Substitutions in a nanobody against a Ycf48/Hcf136-like domain

The starting design was a nanobody (VHH) modelled against a photosynthesis system II assembly factor Ycf48/Hcf136-like domain-containing protein from Phyllobacteriaceae. All structures and binding effects described here came from a prediction model, with no laboratory measurement behind them.

Target sequence: MTVSLADPKVVYGAYGVLQMSRDAGKSWSEVGPLPDNLIDMAASANDAKTIYAATEMGLAVSKDEGRTWETILDGAPVSFVEVTGDGTAYAFVLGRGFVRFREDQPTPDTVSNDWGNRIPLHLAVDPTNAKRMFVATHKGDILVSADGGIKWTVLGG

Starting nanobody: QVQLQESGGGLVQAGGSLKLSCTASGLNSDVLALGWFRQIARKKREFVASILLLYRHTNYLDSVKGRFIISRDDAKNTLYLQMNSLKPEDTAVYYCAAKTDTIGLTDPDYFAYWGQGTQVTVSS

The two are predicted to dock like this:
């Protein structure tokens, strides 16, 4: 599930099909099919109708509540997508690394690519300090960054 | 220790088919992908196909798309390459390889483990 940062009454859910609430989860309706091979979703900070989908084929955006999708990246799996309240989106692209983009200019920049054999599956960004970030990897490690995702260290190590 | 062993190579006429196998042992969470490369003498190894283990995402060299199919039997830890509509240009030593790095999905320099190779020869 992902809550719109632009309108907190709007919630999107992936449960067999794409579902949407317009009343903060009190009632739900089907919007349509999920994107093929969906891994993760994140709602936009700037527009309640906009959602991002991380898939095994790439990263896509819908600007119409999941009715149609436009490709941002293709050719590789994207293991997560996360949007922060300031309109910055983050993702991890296998073959490329940790990337970011502004929602108003969705051309991803590579922030770091020295991940060895670790695939980050989840990102948490400190809402009071956007440079402070945490990922959980497929190996069960937690990594922390203090510089906006450029350098990462194992938490507790 | 990751160990890889290929089989199934041989001589085949153009238009024919072969199925290569690669048995893998010692796989763990450090291995992110398995793939096939091929080499003609004195040239760099050329990427042919790969499959990511976490997502089952496949990649193919453009010239083999639609003719070659990579697959994996998870229960047997065996990687396959079904090669159809073979051409003389496909003649090479074929290598199974394992990848432990998240970048360079098709670059042989980012594959850490290699089998011994199996010869495929396609005659006119």
């Amino acid at each position: 599930m992902t809550v719109s940062l632009a309108d907190p009454k709007v919630v999107y859910g992936a449960y067999g099909v794409l579902q949407m609430s317009r009343d903060a989860g009190k009632s739900w309706s089907e919007v349509g099919p999920l994107p093929d091979n969906l891994i993760d979703m994140a709602a936009s900070a700037n527009d309640a109708k906009t959602i991002y989908a991380a898939t095994e084929m790439g990263l896509a955006v819908s600007k119409d509540e999941g009715r149609t999708w436009e490709t941002i990246l293709d050719g590789a799996p994207v293991s997560f997508v996360e949007v922060t309240g300031d309109g910055t989106a983050y993702a991890f692209v296998l073959g490329r690394g940790f990337v970011r983009f502004r929602e108003d200019q969705p051309t991803p920049d590579t922030v770091s690519n020295d991940w060895g054999n670790r695939i980050p599956l989840h990102l948490a960004v400190d809402p009071t300090n956007a440079k402070r970030m945490f990922v959980a990897t497929h190996k069960g490690d937690i990594l922390v960054s203090a510089d906006g995702g450029i350098k990462w260290t194992v938490l507790g190590g | 220790q990751v160990q890889l062993q290929e089989s199934g190579g041989g001589l085949v006429q153009a238009g024919g088919s072969l199925k290569l196998s690669c048995t893998a042992s010692g796989l763990n969470s450090d291995v992110l992908a398995l793939g096939w490369f091929r080499q003609i003498a004195r040239k760099k190894r050329e990427f042919v196909a790969s499959i990511l283990l976490l997502y089952r995402h496949t990649n193919y060299l453009d010239s083999v798309k639609g003719r070659f199919i990579i697959s994996r039997d998870d229960a047997k830890n065996t990687l396959y390459l079904q090669m159809n509509s073979l051409k003389p240009e496909d003649t090479a030593v074929y290598y199974c390889a394992a990848k432990t790095d998240t970048i360079g999905l098709t670059d042989p320099d980012y594959f850490a483990y290699w089998g011994q190779g199996t010869q495929v020869t396609v005659s006119s």

Numbering runs sequentially along each chain and follows no antibody scheme. The nanobody sat mostly on target loops. Its CDR1 met the target's N117, H138 and K139, while CDR2 covered the patch around the target's P77. CDR3 lay along the target's L94 to R96 and N113 to N117, with the binder's T102 hydrogen bonding to both stretches. Substitutions always refer to the binder, and the incumbent is the best design at that point.

1. L32Y/I103N changed CDR1 and CDR3 together. L32 had rested against the target's N117, and I103 against its G95, R96 and N113. With this pair adopted, the target was predicted to be held more weakly. No reliable pose emerged. Tyrosine may have been too bulky, or asparagine a poor replacement for a nonpolar contact, but the effects could not be separated.

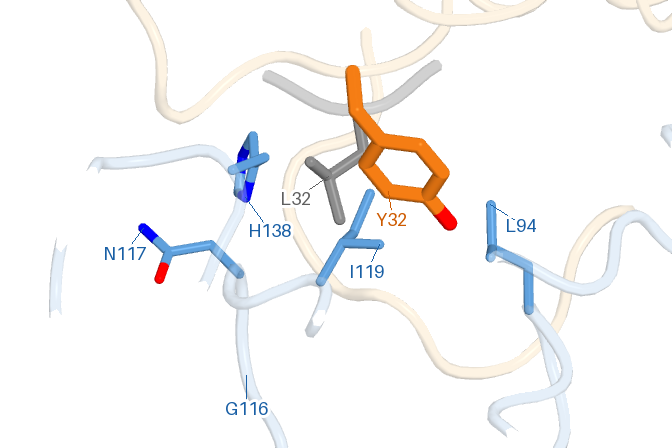
L32Y near the target's N117, I119 and H138, with the old side chain gray, the new one orange and target residues blue. Dashes in these pictures mark polar contacts in a single prediction; a bond that most other predictions lack is treated as absent in the text.

2. T102L/I103Y enlarged neighbouring CDR3 residues. T102 had touched the target's F92 and N117 and hydrogen bonded to the backbone of G95 and G116, while I103 lay against G95, R96 and N113. Scored against the target, the variant showed a predicted loss in affinity. L102 moved onto the target's L94 and I119 without those hydrogen bonds, and Y103 bonded to the backbone of N113 and W115. The binder's D101 and L105 also lost contacts, suggesting that CDR3 had been unseated. The starting design stayed the incumbent.

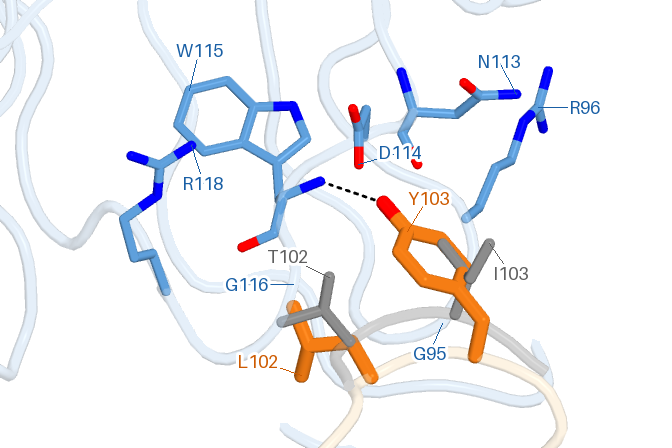
T102L/I103Y beside the target's G95, R96 and N113 to G116.

3. S29G removed a CDR1 side chain. The serine had hydrogen bonded to the target's K139 and, through its backbone, to H138. The substitution was predicted to be roughly neutral for affinity and was not kept. G29 only grazed the target's H138, and the binder's H57 lost its bond to the target's G75. The serine's bonds were probably worth little, as is common where water competes for polar groups.

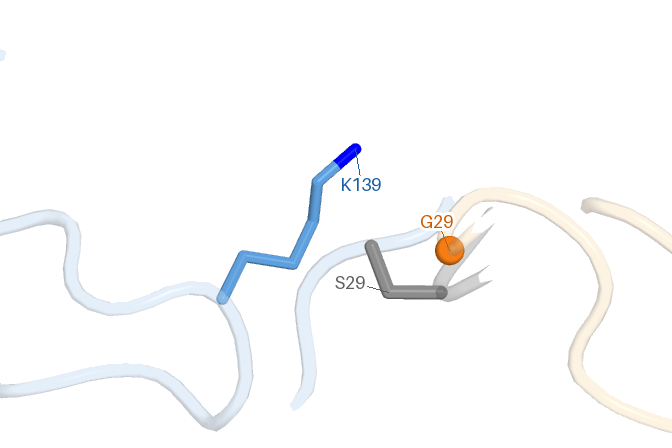
S29G next to the target's K139.

4. D101K reversed the charge of a CDR3 residue that had leaned on the target's G116. With lysine there, the target was expected to be held about equally tightly. K101 hardly reached G116, and the binder's T102 lost a hydrogen bond to the target's G116 and its contact with N117. Neither charge had a salt-bridge partner, which may explain the indifference. The aspartate stayed.

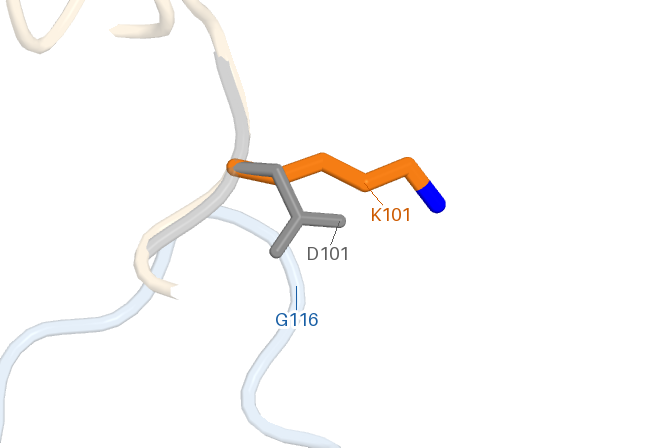
D101K next to the target's G116.

5. Y55R/H57F altered CDR2. Y55 had spread across the target's I39, E56, P77, S79 and L94. H57 had lain on the target's M57 and P77, hydrogen bonding to the backbone of E56 and G75. The computed result was a large loss in affinity, and the model could not place the binder with confidence. Arginine seems a poor substitute for a ring on that largely nonpolar patch, although this pair alone could not show which change was responsible.

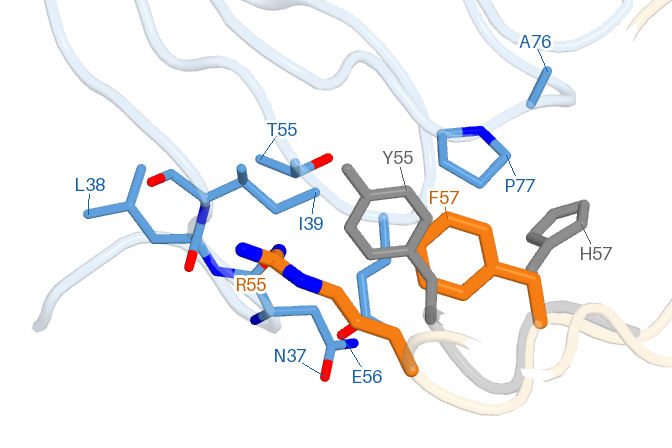
Y55R/H57F laid onto the earlier design's pose, near the target's I39, E56, A76 and P77.

6. S29Y/T102L replaced the serine bonded to the target's H138 and K139, along with the threonine lying between its G95 and G116. The pair sharply reduced predicted affinity and left no dependable pose. Both variants containing T102L had now fared poorly, which hinted that leucine fitted badly there, though it was never tested alone.

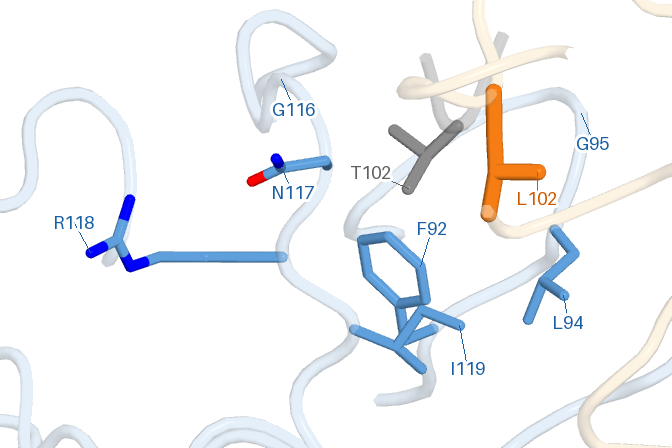
T102L laid onto the earlier design's pose, among the target's F92, L94, G95, G116 and N117.

7. S29L/H57F made two polar positions hydrophobic. S29 had bonded to the target's H138 and K139, and H57 to the backbone of E56 and G75 while resting on M57 and P77. With both adopted, the target was predicted to be held more tightly, and this variant became the incumbent. L29 kept the backbone bond to the target's H138 and lay against K139, whose side chain is largely hydrocarbon. F57 covered the target's M57, G75, A76 and P77. The binder's L54 also reached the target's I119, while T102 lost touch with N117. Nonpolar packing apparently outweighed the lost hydrogen bonds, though neither substitution could take sole credit. The result also made Y55R the likelier culprit in variant 5.

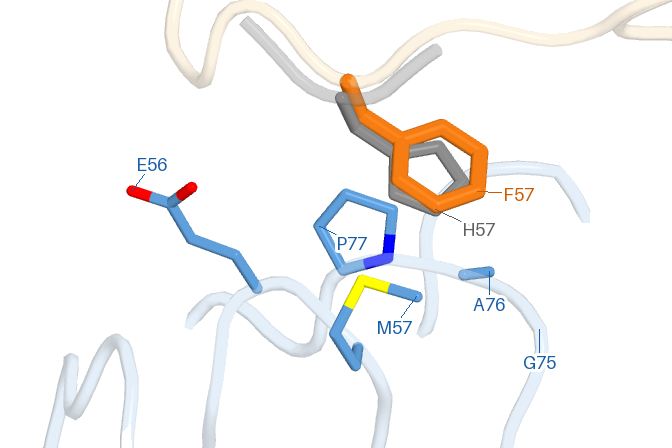
H57F beside the target's E56, M57, G75, A76 and P77.

8. D30S, made on the new incumbent, removed a CDR1 charge. D30 had formed a salt bridge with the target's K139 while touching and hydrogen bonding to N117. Scored against the target, the variant gave essentially no change in predicted affinity. S30 hydrogen bonded to both residues and still touched N117, so a small polar group seemed sufficient. D30 was retained.

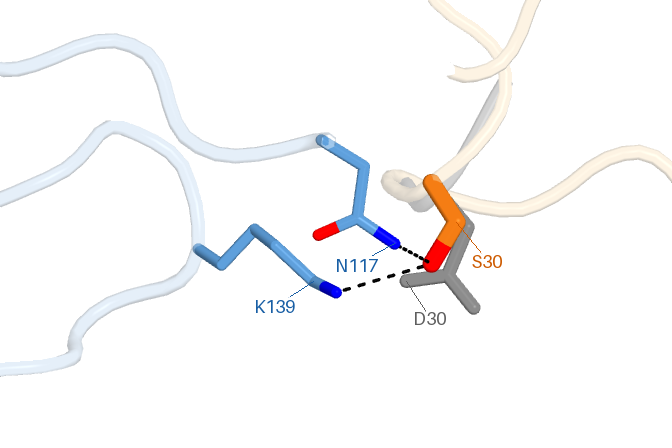
D30S with the target's N117 and K139.

9. F57Y/T102S added a hydroxyl in CDR2 and removed a methyl in CDR3. F57 had covered the target's M57 and G75 to P77, and T102 had touched F92 while bonding to G95 and G116. The pair reduced predicted affinity and was dropped. Y57 kept most of the packing and hydrogen bonded to the backbone of the target's G75. S102 preserved the threonine's hydrogen bonds but no longer touched the target's F92. Losing that contact may have mattered, as may the cost of stripping water from the tyrosine hydroxyl.

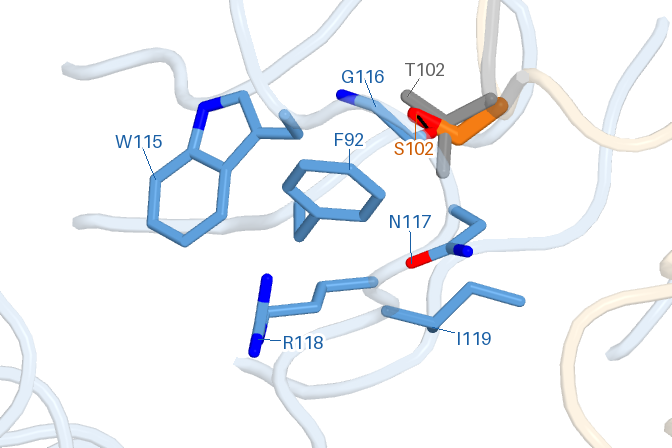
T102S near the target's F92, G116 and N117.

10. L29I/L54P changed leucines in CDR1 and CDR2. L29 had lain on the target's K139 with a backbone bond to H138, and L54 had touched I119. With these adopted, the target was expected to be held far more weakly. I29 touched both H138 and K139 but lacked the backbone bond, and P54 scarcely reached I119. Since glycine at position 29 had lost that bond without apparent cost, proline distorting CDR2 seemed the more plausible cause.

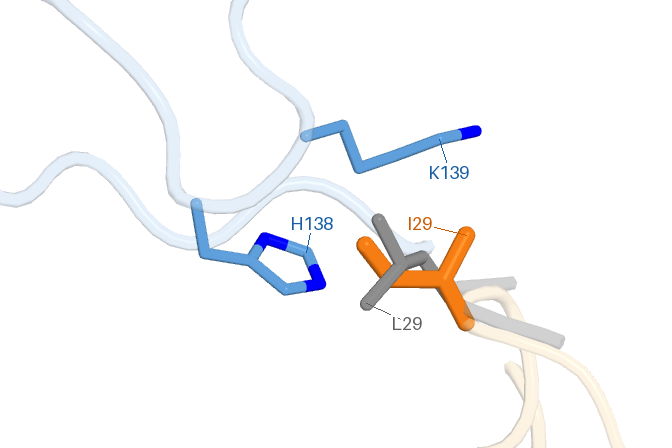
L29I beside the target's H138 and K139.

11. L32N/F57W put a polar residue in CDR1 and a larger ring in CDR2. In the incumbent, L32 nestled against the target's N117, I119 and H138, and F57 covered M57 and G75 to P77. The variant showed a large computed loss in affinity, with no trustworthy pose. Asparagine may have given up needed nonpolar contact, tryptophan may have been too large, or both.

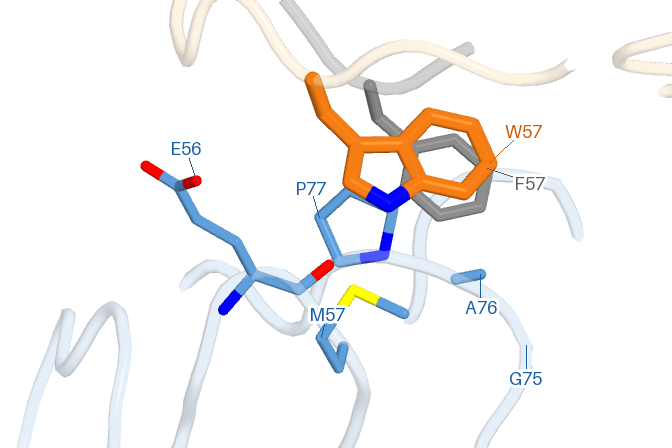
F57W near the target's E56, M57, G75, A76 and P77.

12. L32K changed only the leucine lying against the target's N117, I119 and H138. The substitution greatly reduced predicted affinity, and the model found no convincing placement. Lysine would bring a charge against the target's nonpolar I119 and near its positive K139, which probably made it unwelcome.

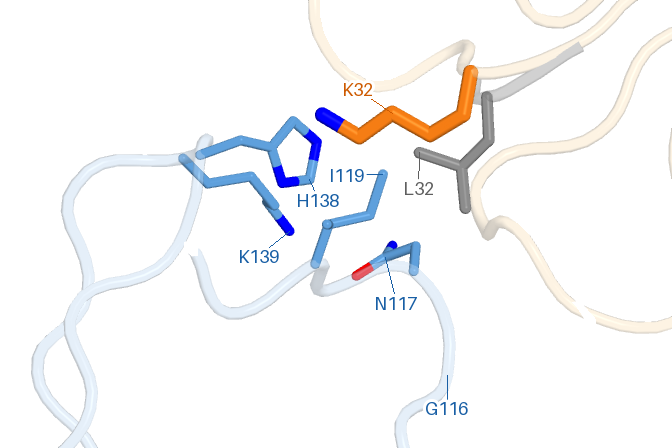
L32K laid onto the earlier design's pose, near the target's N117, I119, H138 and K139.

13. L32F put an aromatic ring in the same spot, against the target's N117, I119 and H138. With phenylalanine there, the target was predicted to be held much more weakly. F32 touched the target's L94 instead. The binder's L29, L54 and Y55 lost contact with the target's K139, I119 and S79 respectively, and a new salt bridge from the binder's R56 to the target's E56 did not compensate. The site apparently needed leucine's size and shape as well as its hydrophobicity.

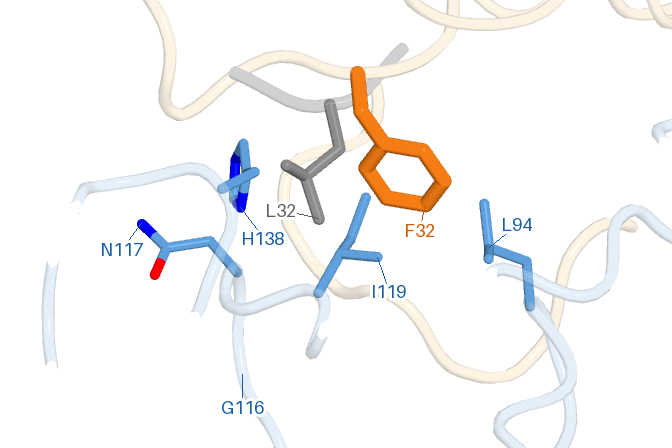
L32F among the target's L94, G116, N117, I119 and H138.

14. I103R introduced a positive charge in CDR3, where the incumbent's isoleucine touched only the target's G95. Scored against the target, the variant showed a predicted gain in affinity and became the incumbent. R103 lay along the target's N113 and formed a salt bridge with D114. The binder's G104 gained a backbone hydrogen bond to the target's G95, while T102 lost one of its bonds to G116. This substitution stood alone, and its benefit probably came from reaching an acidic partner unavailable to isoleucine.

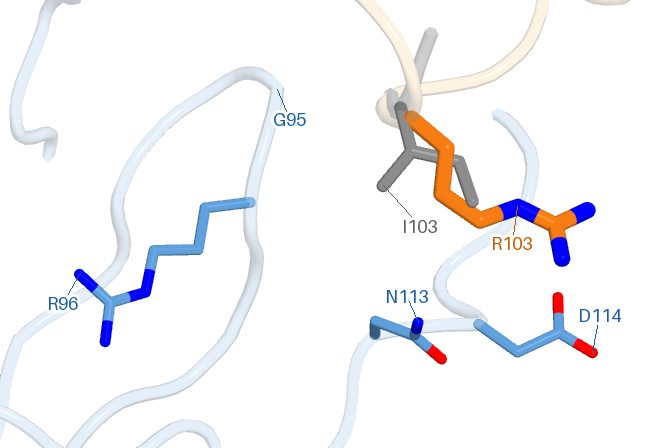
I103R with the target's G95, R96, N113 and D114.

15. F57H/R103Q restored the original histidine and removed the CDR3 charge. F57 had covered the target's M57 and G75 to P77, and R103 had touched N113 and paired with D114. The substitutions reduced predicted affinity and were not kept. H57 bonded to the backbone of the target's E56 but packed only against M57 and P77. Q103 touched and hydrogen bonded to the target's N113, without a salt bridge. Either the narrower packing or the lost charge pair could explain the decline.

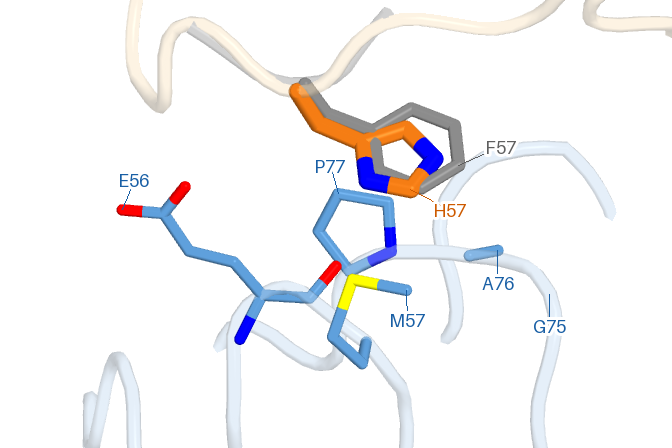
F57H beside the target's E56, M57, G75, A76 and P77.

The best design overall was variant 14, carrying S29L/H57F/I103R. It was predicted to bind far better than the start, with a confidently modelled interface.

Final nanobody: QVQLQESGGGLVQAGGSLKLSCTASGLNLDVLALGWFRQIARKKREFVASILLLYRFTNYLDSVKGRFIISRDDAKNTLYLQMNSLKPEDTAVYYCAAKTDTRGLTDPDYFAYWGQGTQVTVSS

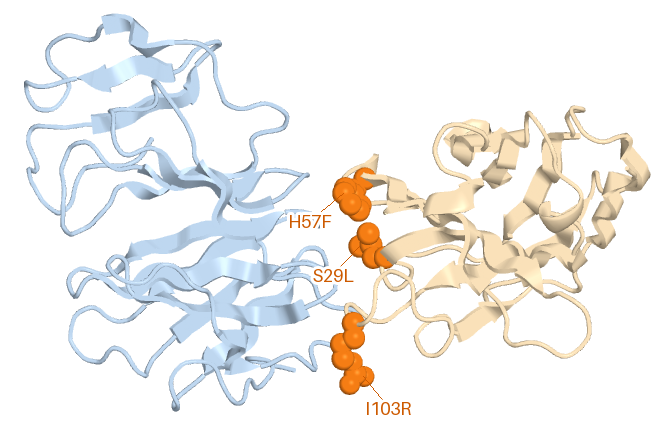
The whole final complex, with the target pale blue, the binder pale orange and side chains that differ from the start as orange spheres.

For this target, the predictions favored nonpolar packing, backbone hydrogen bonds and a well-placed positive charge. The clearest preferences were leucine at binder position 32, against the target's N117 and I119, and arginine at 103, reaching its D114. Evidence from paired substitutions also favored the binder's Y55 and F57 around the target's P77, L29 against K139, L54 against I119, and T102 touching F92 while bonding to the G95 and G116 backbone.

Binder position 30 accepted aspartate or serine. Position 101 accepted either charge in the starting design, although D101 ended up near the target's like-charged D114 and was not retested there. The predictions argued most directly against lysine or phenylalanine at binder position 32 and, less certainly, against proline at 54, arginine at 55 and leucine at 102.